Scientist: The target is a eukaryotic BolA-like protein: MGVTKEGVEETLKAKLTPTHLVVIDTSGGCGASFDIEIASSNFEGKRLLERHRLVNAALAEELKDIHALSIRKALTPKQWEEQHPAPENLATA

The starting binder is a nanobody: EVQLVESGGGVVQPGGSLRLSCAASGFTLSDYYMHWVRQAPGKGPEWVSSILRYTYRTLYADSVKGRFTISRDNSKNTLYLQMNSLRPEDTALYYCARTNYATREQSEYLENVDYSSQGTLVTVSS

Here is the predicted structure of the unmutated complex.
């Protein structure tokens, strides 16, 4: 039984209370693997390595069964809003 | 305990203006992403506008850009939508909504609403 995208999302939401979260299952023959983008106030004042450690600590149980985890973005909420300030194009979903 | 109570709807002629208000209780508006949503008769909900939680930037649907302005007054804990140059196609039930999440896609805002007001009807007709 592998770790699910929804399970990772629930755990990160519960432990890090993110304001932005994207979890992508990238498993392609190497078992469960995921890409993560996350914005959380828990990252305030922390350098990137410390932010990654917070994500890994939050997912400690899931990581027993995850073969690869890539943290693509670990931003504060303000950093996330600054990087995504443009009005969205709504022509297609 | 959390409540959002909207007001300011009514009947107005094309080209007219209305200002909607949404008073919040049980929470502080600036701690959340806040949105205006509308639902025209026979249609699904449509995102109208948002004010971002940390930068306070405002976002608008293309259909209302340049005509509508979202704002808030933190001392009154009240969200506003100033609607100018109203058109018949703006006729809808308008409500305010709260989310904990910011996304790039407007439909995901609608899926993440945890509290919303009941809505106030805006009818634009001559």
């Amino acid at each position: 039984m592998g770790v699910t995208k929804e399970g990772v999302e629930e755990t990160l939401k519960a432990k890090l209370t993110p304001t932005h979260l994207v979890v992508i299952d990238t498993s392609g023959g190497c078992g469960a693997s995921f890409d993560i983008e996350i914005a959380s106030s828990n990252f305030e004042g922390k350098r990137l390595l410390e932010r990654h450690r917070l994500v890994n600590a939050a997912l400690a149980e899931e990581l027993k069964d995850i073969h690869a985890l890539s943290i693509r973005k670990a931003l504060t909420p303000k950093q996330w809003e600054e990087q995504h300030p443009a009005p969205e194009n709504l022509a297609t979903a | 305990e959390v409540q959002l109570v909207e007001s300011g709807g009514g009947v107005v002629q094309p080209g007219g203006s209305l200002r909607l208000s949404c008073a919040a209780s049980g929470f502080t508006l600036s701690d959340y992403y806040m949105h205006w949503v509308r639902q025209a008769p026979g249609k699904g909900p449509e995102w109208v506008s948002s004010i971002l939680r940390y930068t306070y930037r405002t976002l608008y649907a293309d259909s209302v850009k340049g005509r509508f302005t979202i704002s808030r007054d933190n001392s009154k804990n009240t969200l506003y939508l100033q609607m100018n140059s109203l058109r018949p196609e703006d006729t809808a039930l308008y409500y305010c909504a709260r989310t904990n999440y910011a996304t790039r896609e407007q439909s995901e805002y609608l899926e993440n609403v945890d509290y919303s007001s009941q809505g106030t009807l805006v009818t634009v007709s001559s």

Where do they meet?

Colleague: The structures and binding outcomes here are all computed predictions, not measurements. Numbering runs sequentially along each chain, without an antibody scheme. The site includes the target's strand residues T19 and H20, a helix bearing W80 and E81, and the loop after that helix. The binder's Y33, L52, Y54 and T55 gather around target E81. From the binder's CDR3 loop, Y101 and A102 lie against target T19, while R104 forms a salt bridge with target E37.

Scientist: Does the binder replacement L59W, just past CDR2, make the association less stable?

Colleague: No, it is predicted to become more stable, and this design becomes the reference, the running best on which replacements are made. Leucine only grazes target P85, A86 and P87, whereas tryptophan rests against them and target W80. A broad ring probably suits this proline-rich surface. Binder W47, R104 and Q106 also gain contacts with the loop, though R104 loses its hydrogen bond to target H84.

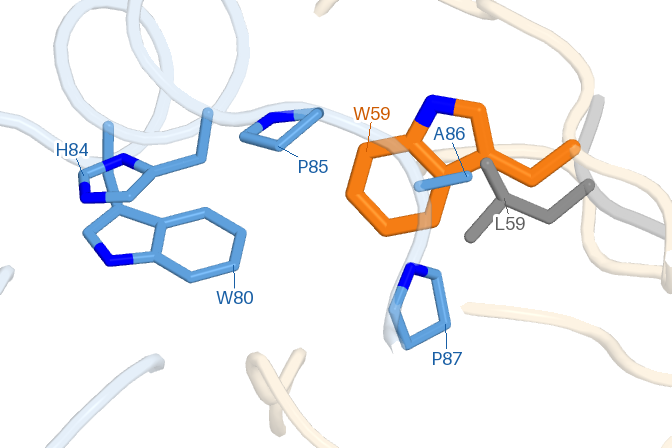
L59W, with the old side chain gray, the new one orange, and target W80 and H84 through P87 blue. Throughout, dashed lines are the polar contacts of just the one model drawn; the text counts only contacts that most of the models share.

Scientist: Is the Y33F variant, in CDR1, worse at binding than the reference?

Colleague: Yes, it is predicted to be far worse. Tyrosine lies against target T19 and E81 and hydrogen-bonds to E81. Phenylalanine lacks the hydroxyl for that bond, a plausible cause, but the variant cannot be placed reliably enough to read its contacts.

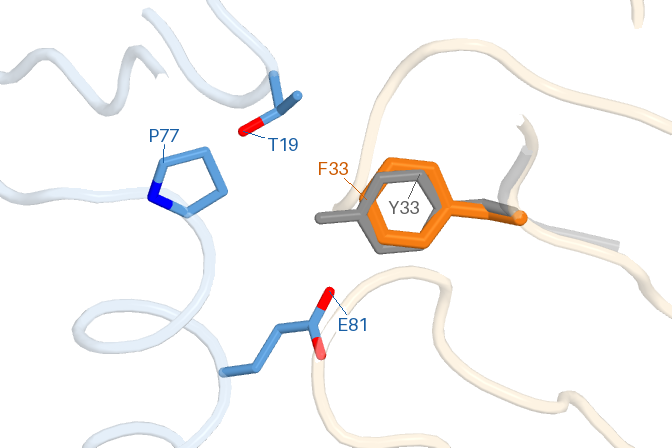
Y33F beside target T19, P77 and E81.

Scientist: Will Y101G let the binder engage the target more strongly?

Colleague: No, less strongly, by the prediction. Tyrosine rests on target T19, which glycine hardly reaches. Binder Y33 also loses that contact, and binder A102 loses its hydrogen bond to target H20. Glycine's flexibility may loosen this part of CDR3.

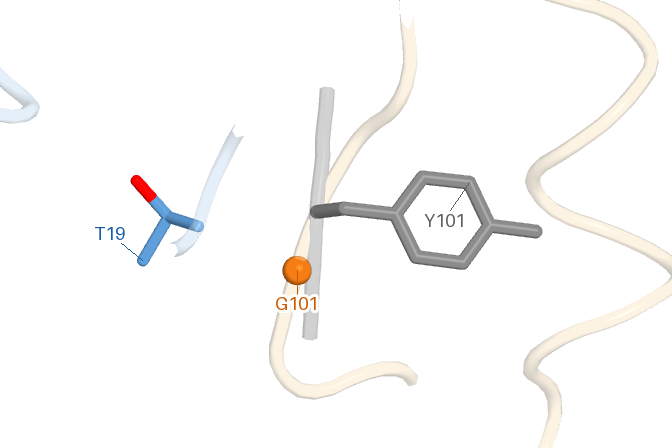
Y101G beside target T19.

Scientist: Any binding penalty from A102Y?

Colleague: Yes, a large predicted penalty. Alanine's backbone hydrogen-bonds to target T19 and H20, and the residue nestles against target W80. With tyrosine, no trustworthy arrangement emerges. I infer that a backbone held so close leaves little room for a large ring.

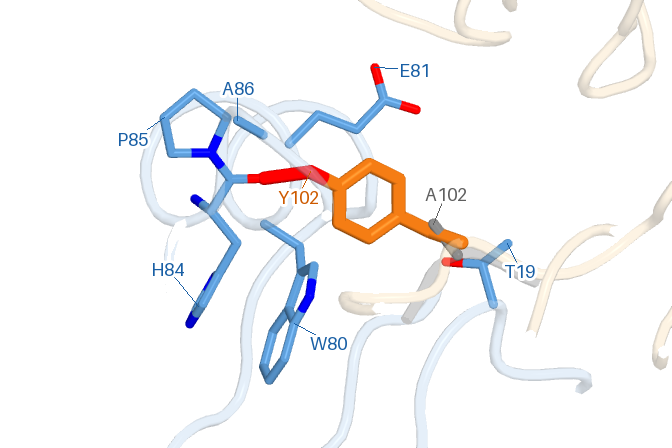
A102Y with target residues including T19, W80 and H84.

Scientist: Does the Y33V variant enhance binding?

Colleague: No, it sharply reduces predicted binding. The binder's placement becomes uncertain, so the new contacts are unknown. Valine has neither tyrosine's reach toward target T19 nor a hydroxyl to offer target E81.

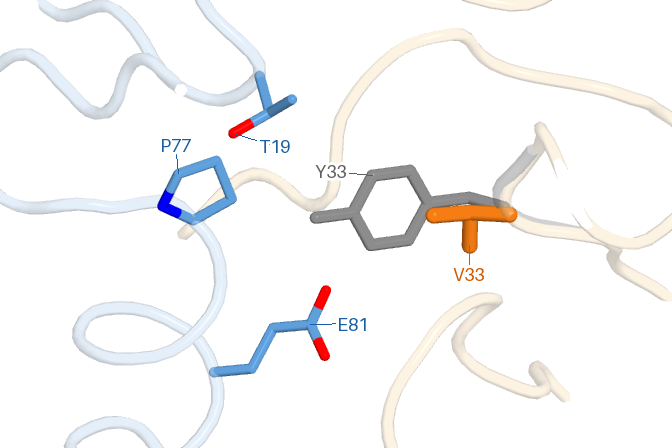
Y33V overlaid on the earlier design's pose, with target T19, P77 and E81.

Scientist: Does T103W, in CDR3, make the association less stable?

Colleague: Yes, the modelled association becomes less stable. Threonine skims target H20, W80 and P87, and tryptophan skims only W80 and P87. Binder Y101 and R104 gain contacts on the target strand, but hydrogen bonds from binder A102 to target H20 and binder R104 to target E88 disappear. The bulky ring may unsettle its neighbors.

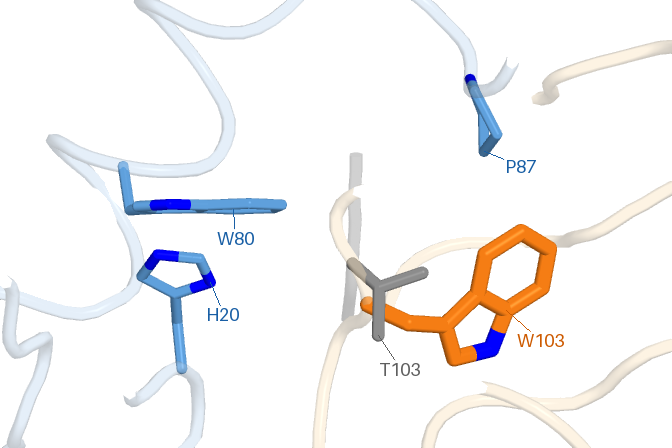
T103W near target H20, W80 and P87.

Scientist: Is the T103Y variant worse at binding than the reference?

Colleague: No, it's predicted to be far better, and the reference now carries W59 and Y103. Like threonine, tyrosine only brushes target H20, W80 and P87. Elsewhere, binder Y54 gains contact with target T19, and binder T55 with target K78. Tyrosine may help seat the binder, but its own contacts don't explain so large a gain.

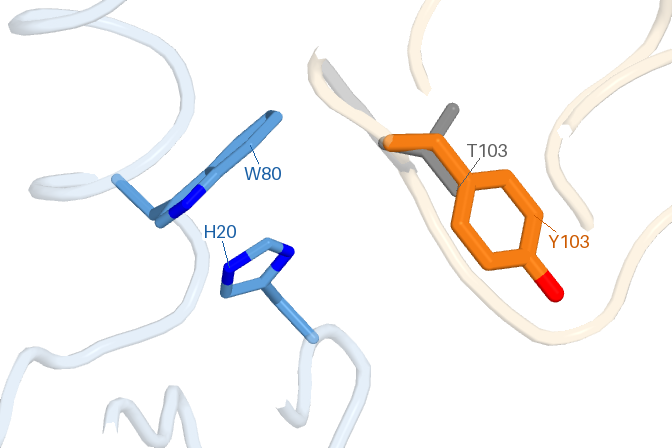
T103Y near target H20 and W80.

Scientist: Will Y56R, in CDR2, let the binder engage more strongly?

Colleague: No, about as strongly in the prediction, so Y56 stays. Either side chain makes only glancing contact with target E81. Arginine forms no salt bridge there, which suggests that an opposite charge needs suitable geometry to help.

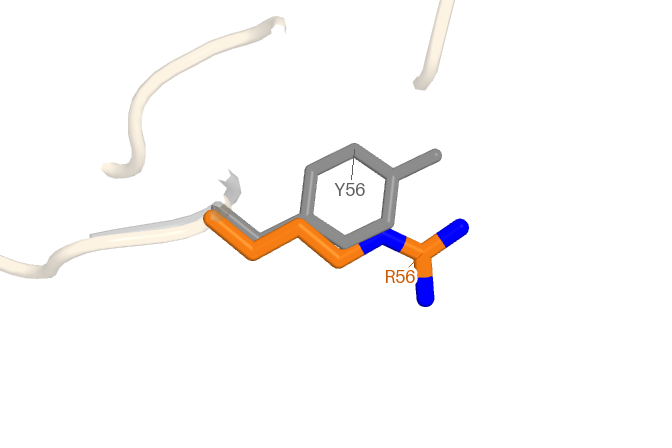
Y56R, with no target residue near enough to draw.

Scientist: Any binding penalty from Y103V?

Colleague: Yes, a large computed penalty. Tyrosine's light touch on target H20, W80 and P87 gives way to no consistent contact, and the binder shifts. Binder Y101 and R104 find new contacts, but binder W47, Y54 and T55 lose theirs with target P87, T19 and K78, respectively. That fits an indirect role for tyrosine in positioning the binder.

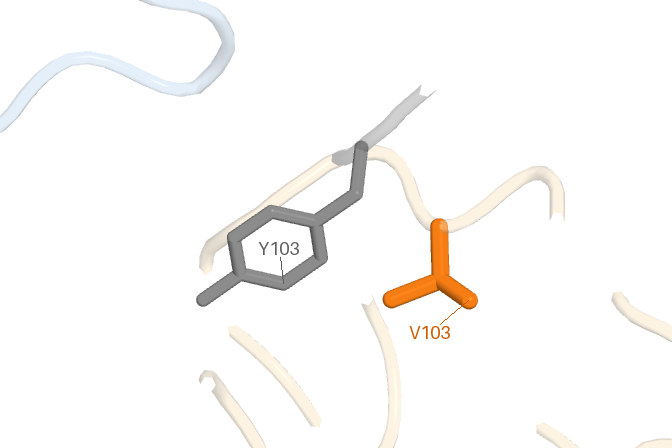
Y103V, with the old binder overlaid on the new pose and no target residue near enough to draw.

Scientist: Does Q106R, farther along CDR3, enhance binding?

Colleague: No, it reduces predicted binding. Glutamine lies along target P87, E88 and N89, with hydrogen bonds to the backbone of P87 and E88. Arginine keeps those bonds but loses the N89 contact, and gains no salt bridge with E88. The shorter, neutral amide seems to fit this loop better.

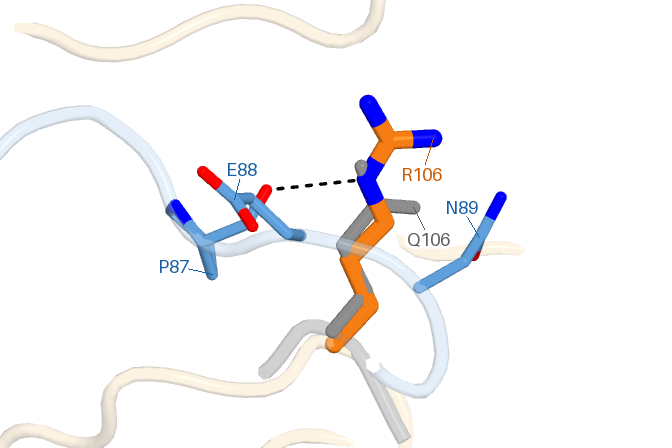
Q106R beside target P87, E88 and N89.

Scientist: Does Y33D make the association less stable?

Colleague: Yes, it is expected to be far less stable. No dependable bound structure emerges. Aspartate removes the ring that lies against target T19 and E81, and would put a negative charge near E81 in place of a hydrogen-bond donor. Repulsion may contribute, although neutral replacements fare badly too.

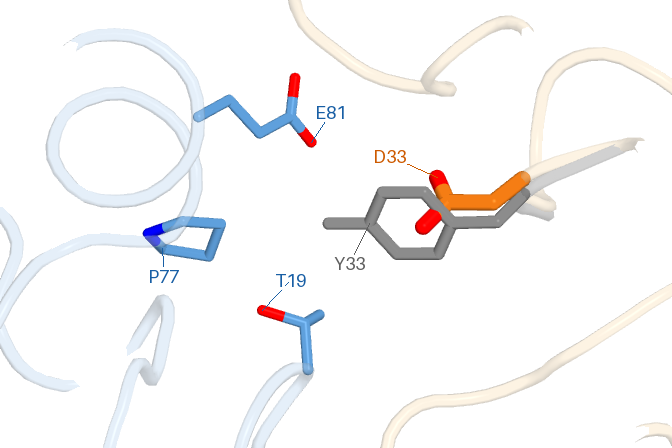
Y33D overlaid on the earlier design's pose, with target T19, P77 and E81.

Scientist: With Y103 now beside it, is A102Y worse at binding than the reference?

Colleague: Yes, again far worse in the prediction. Alanine's close fit against target T19, H20 and W80 gives way to an uncertain placement. The changed neighbor apparently makes no extra room for a ring.

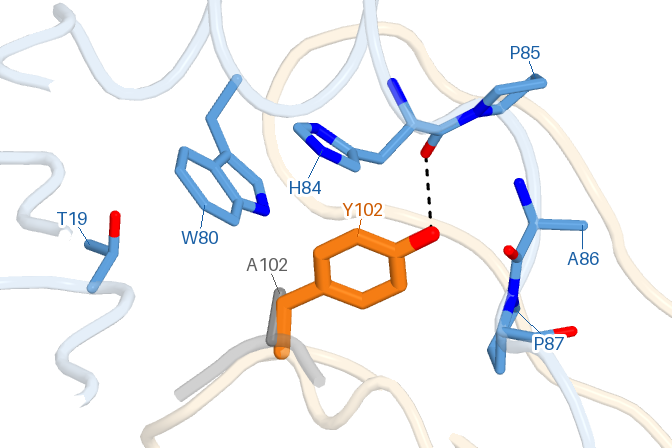
A102Y with target residues including T19, W80 and P87.

Scientist: Will Q106L let the binder engage more strongly?

Colleague: No, far less strongly, as modelled. Leucine keeps contact with target N89 but gives up glutamine's packing and hydrogen bonds at target P87 and E88. Binder R57 and R104 also lose bonds to the loop's backbone, although R104 gains one to target H84. Glutamine's polar tip probably helps pin the loop, which a hydrocarbon side chain cannot do in the same way.

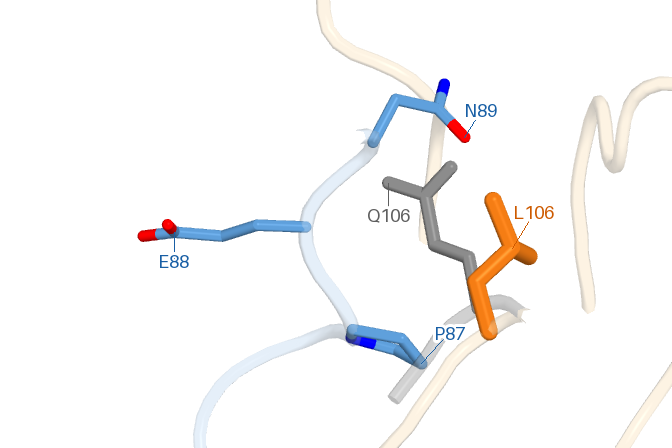
Q106L beside target P87, E88 and N89.

Scientist: Any binding penalty from Y101S?

Colleague: None is predicted, and no bonus either, so Y101 stays. In this reference, tyrosine touches target K13, P18 and T19, while serine keeps only T19. The K13 and P18 contacts therefore look dispensable. Holding T19 may be what separates serine from glycine.

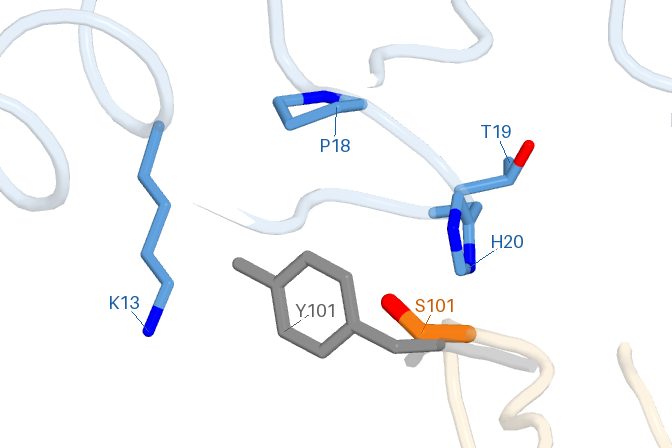
Y101S near target K13, P18, T19 and H20.

Scientist: Does going back to leucine with W59L enhance binding?

Colleague: No, it greatly reduces computed binding. Tryptophan spans target W80, P85, A86 and P87, but leucine holds only P85. The binder shifts, its W47 leaves target P87, and its Y33 leaves target T19. New contacts from binder R57 and Y101 apparently cannot make up for the missing ring.

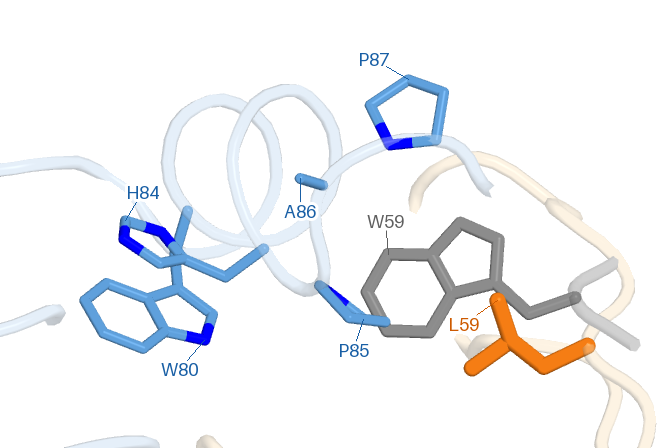
W59L beside target W80 and H84 through P87.

Scientist: Does Y101H make the association less stable?

Colleague: No, predicted stability is about the same, and the reference stands. Histidine keeps target T19, trading tyrosine's packing against target K13 and P18 for a hydrogen bond to the P18 backbone. Such a bond competes with water, which may be why it brings no net gain.

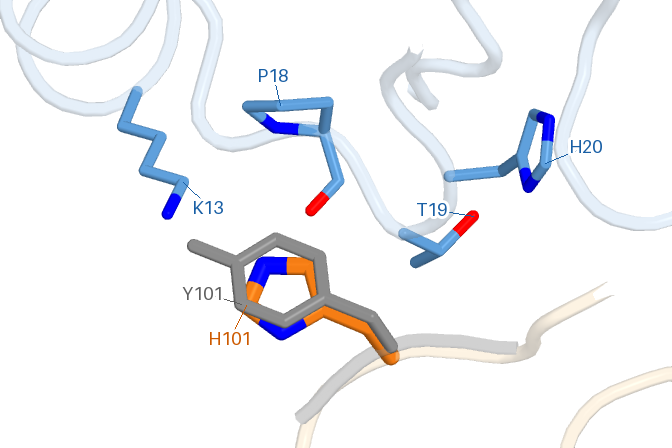
Y101H near target K13, P18, T19 and H20.

Scientist: Is the Y101M variant worse at binding than the reference?

Colleague: No, it's predicted to be better, so M101 joins W59 and Y103 in the reference. Methionine leaves target K13 and P18 and lies along target T19, H20 and L21. Its flexible, nonpolar chain probably follows the strand better than a rigid ring does. The gain comes even though binder Y54 loses contact with target T19.

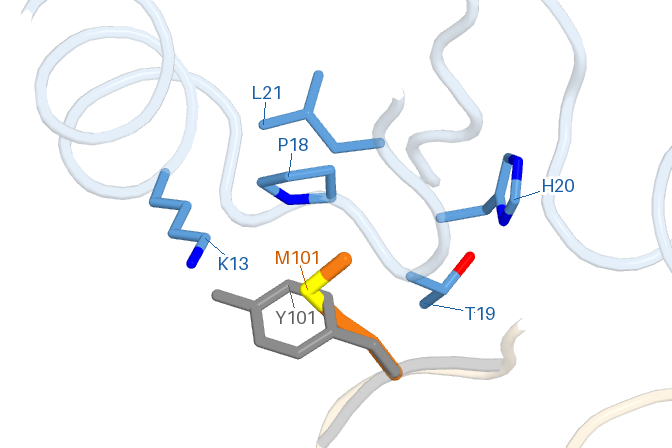
Y101M near target K13 and P18 through L21.

Scientist: Will E105S, also in CDR3, let the binder engage more strongly?

Colleague: No, it is expected to engage about as strongly, so E105 stays. Glutamate leans on target L90, whereas serine just grazes target P87 and E88. The L90 contact seems to contribute little.

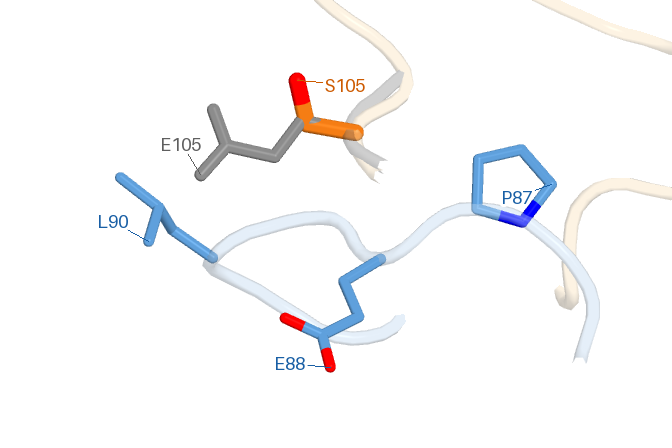
E105S near target P87, E88 and L90.

Scientist: Any binding penalty from W59V?

Colleague: Yes, a penalty is predicted. Valine retains target P85 and A86 but misses W80 and P87. Binder R57 loses its bond to the backbone of target H84, while binder Y54 regains target T19. As with leucine, being hydrophobic seems insufficient without the breadth to cover this patch.

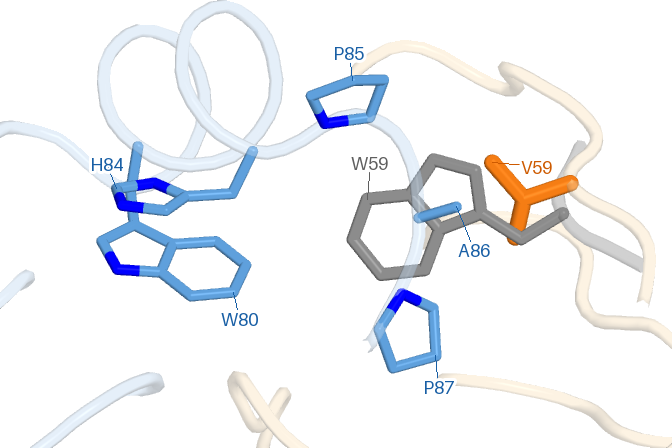
W59V beside target W80 and H84 through P87.

Scientist: Which design comes out best overall?

Colleague: The one carrying L59W, Y101M and T103Y. It is predicted to bind far better than the start, and its interface is modelled with confidence. Its sequence is: EVQLVESGGGVVQPGGSLRLSCAASGFTLSDYYMHWVRQAPGKGPEWVSSILRYTYRTWYADSVKGRFTISRDNSKNTLYLQMNSLRPEDTALYYCARTNMAYREQSEYLENVDYSSQGTLVTVSS

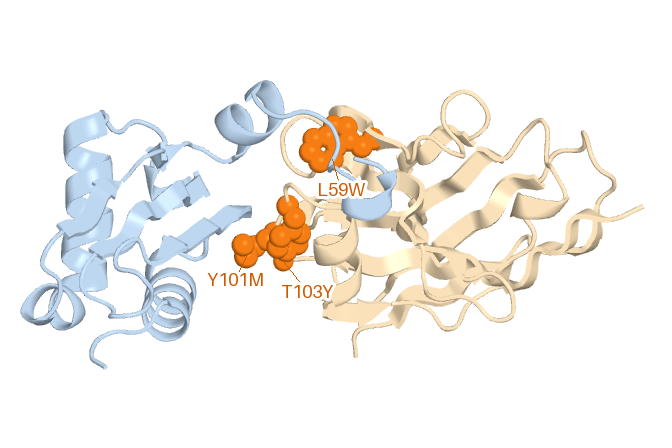
The whole final complex, with the target pale blue, the binder pale orange and the side chains that differ from the start as orange spheres.

Scientist: So what does this target want from a binder?

Colleague: The predictions favor holding its helix, strand and loop together. At the helix, they favor tyrosine at binder position 33, offering both a ring and a hydrogen bond to target E81, with CDR2 gathered around it. At the strand, they favor methionine at binder position 101 and a small alanine at 102, whose backbone bonds to target T19 and H20. At the loop, they favor a broad tryptophan at binder position 59 across the prolines, and glutamine at 106 bonding to the backbone. Tyrosine at binder position 103 is strongly preferred too, perhaps for an indirect reason. Binder R104 keeps its salt bridge to target E37, but no replacement tests its worth.

On the binder, the predictions argue against phenylalanine, valine or aspartate at 33, smaller aliphatic residues at 59, glycine at 101, a bulky ring at 102, tryptophan or valine at 103, and leucine or arginine at 106. Positions 56 and 105 look more forgiving, though each is judged on a single replacement.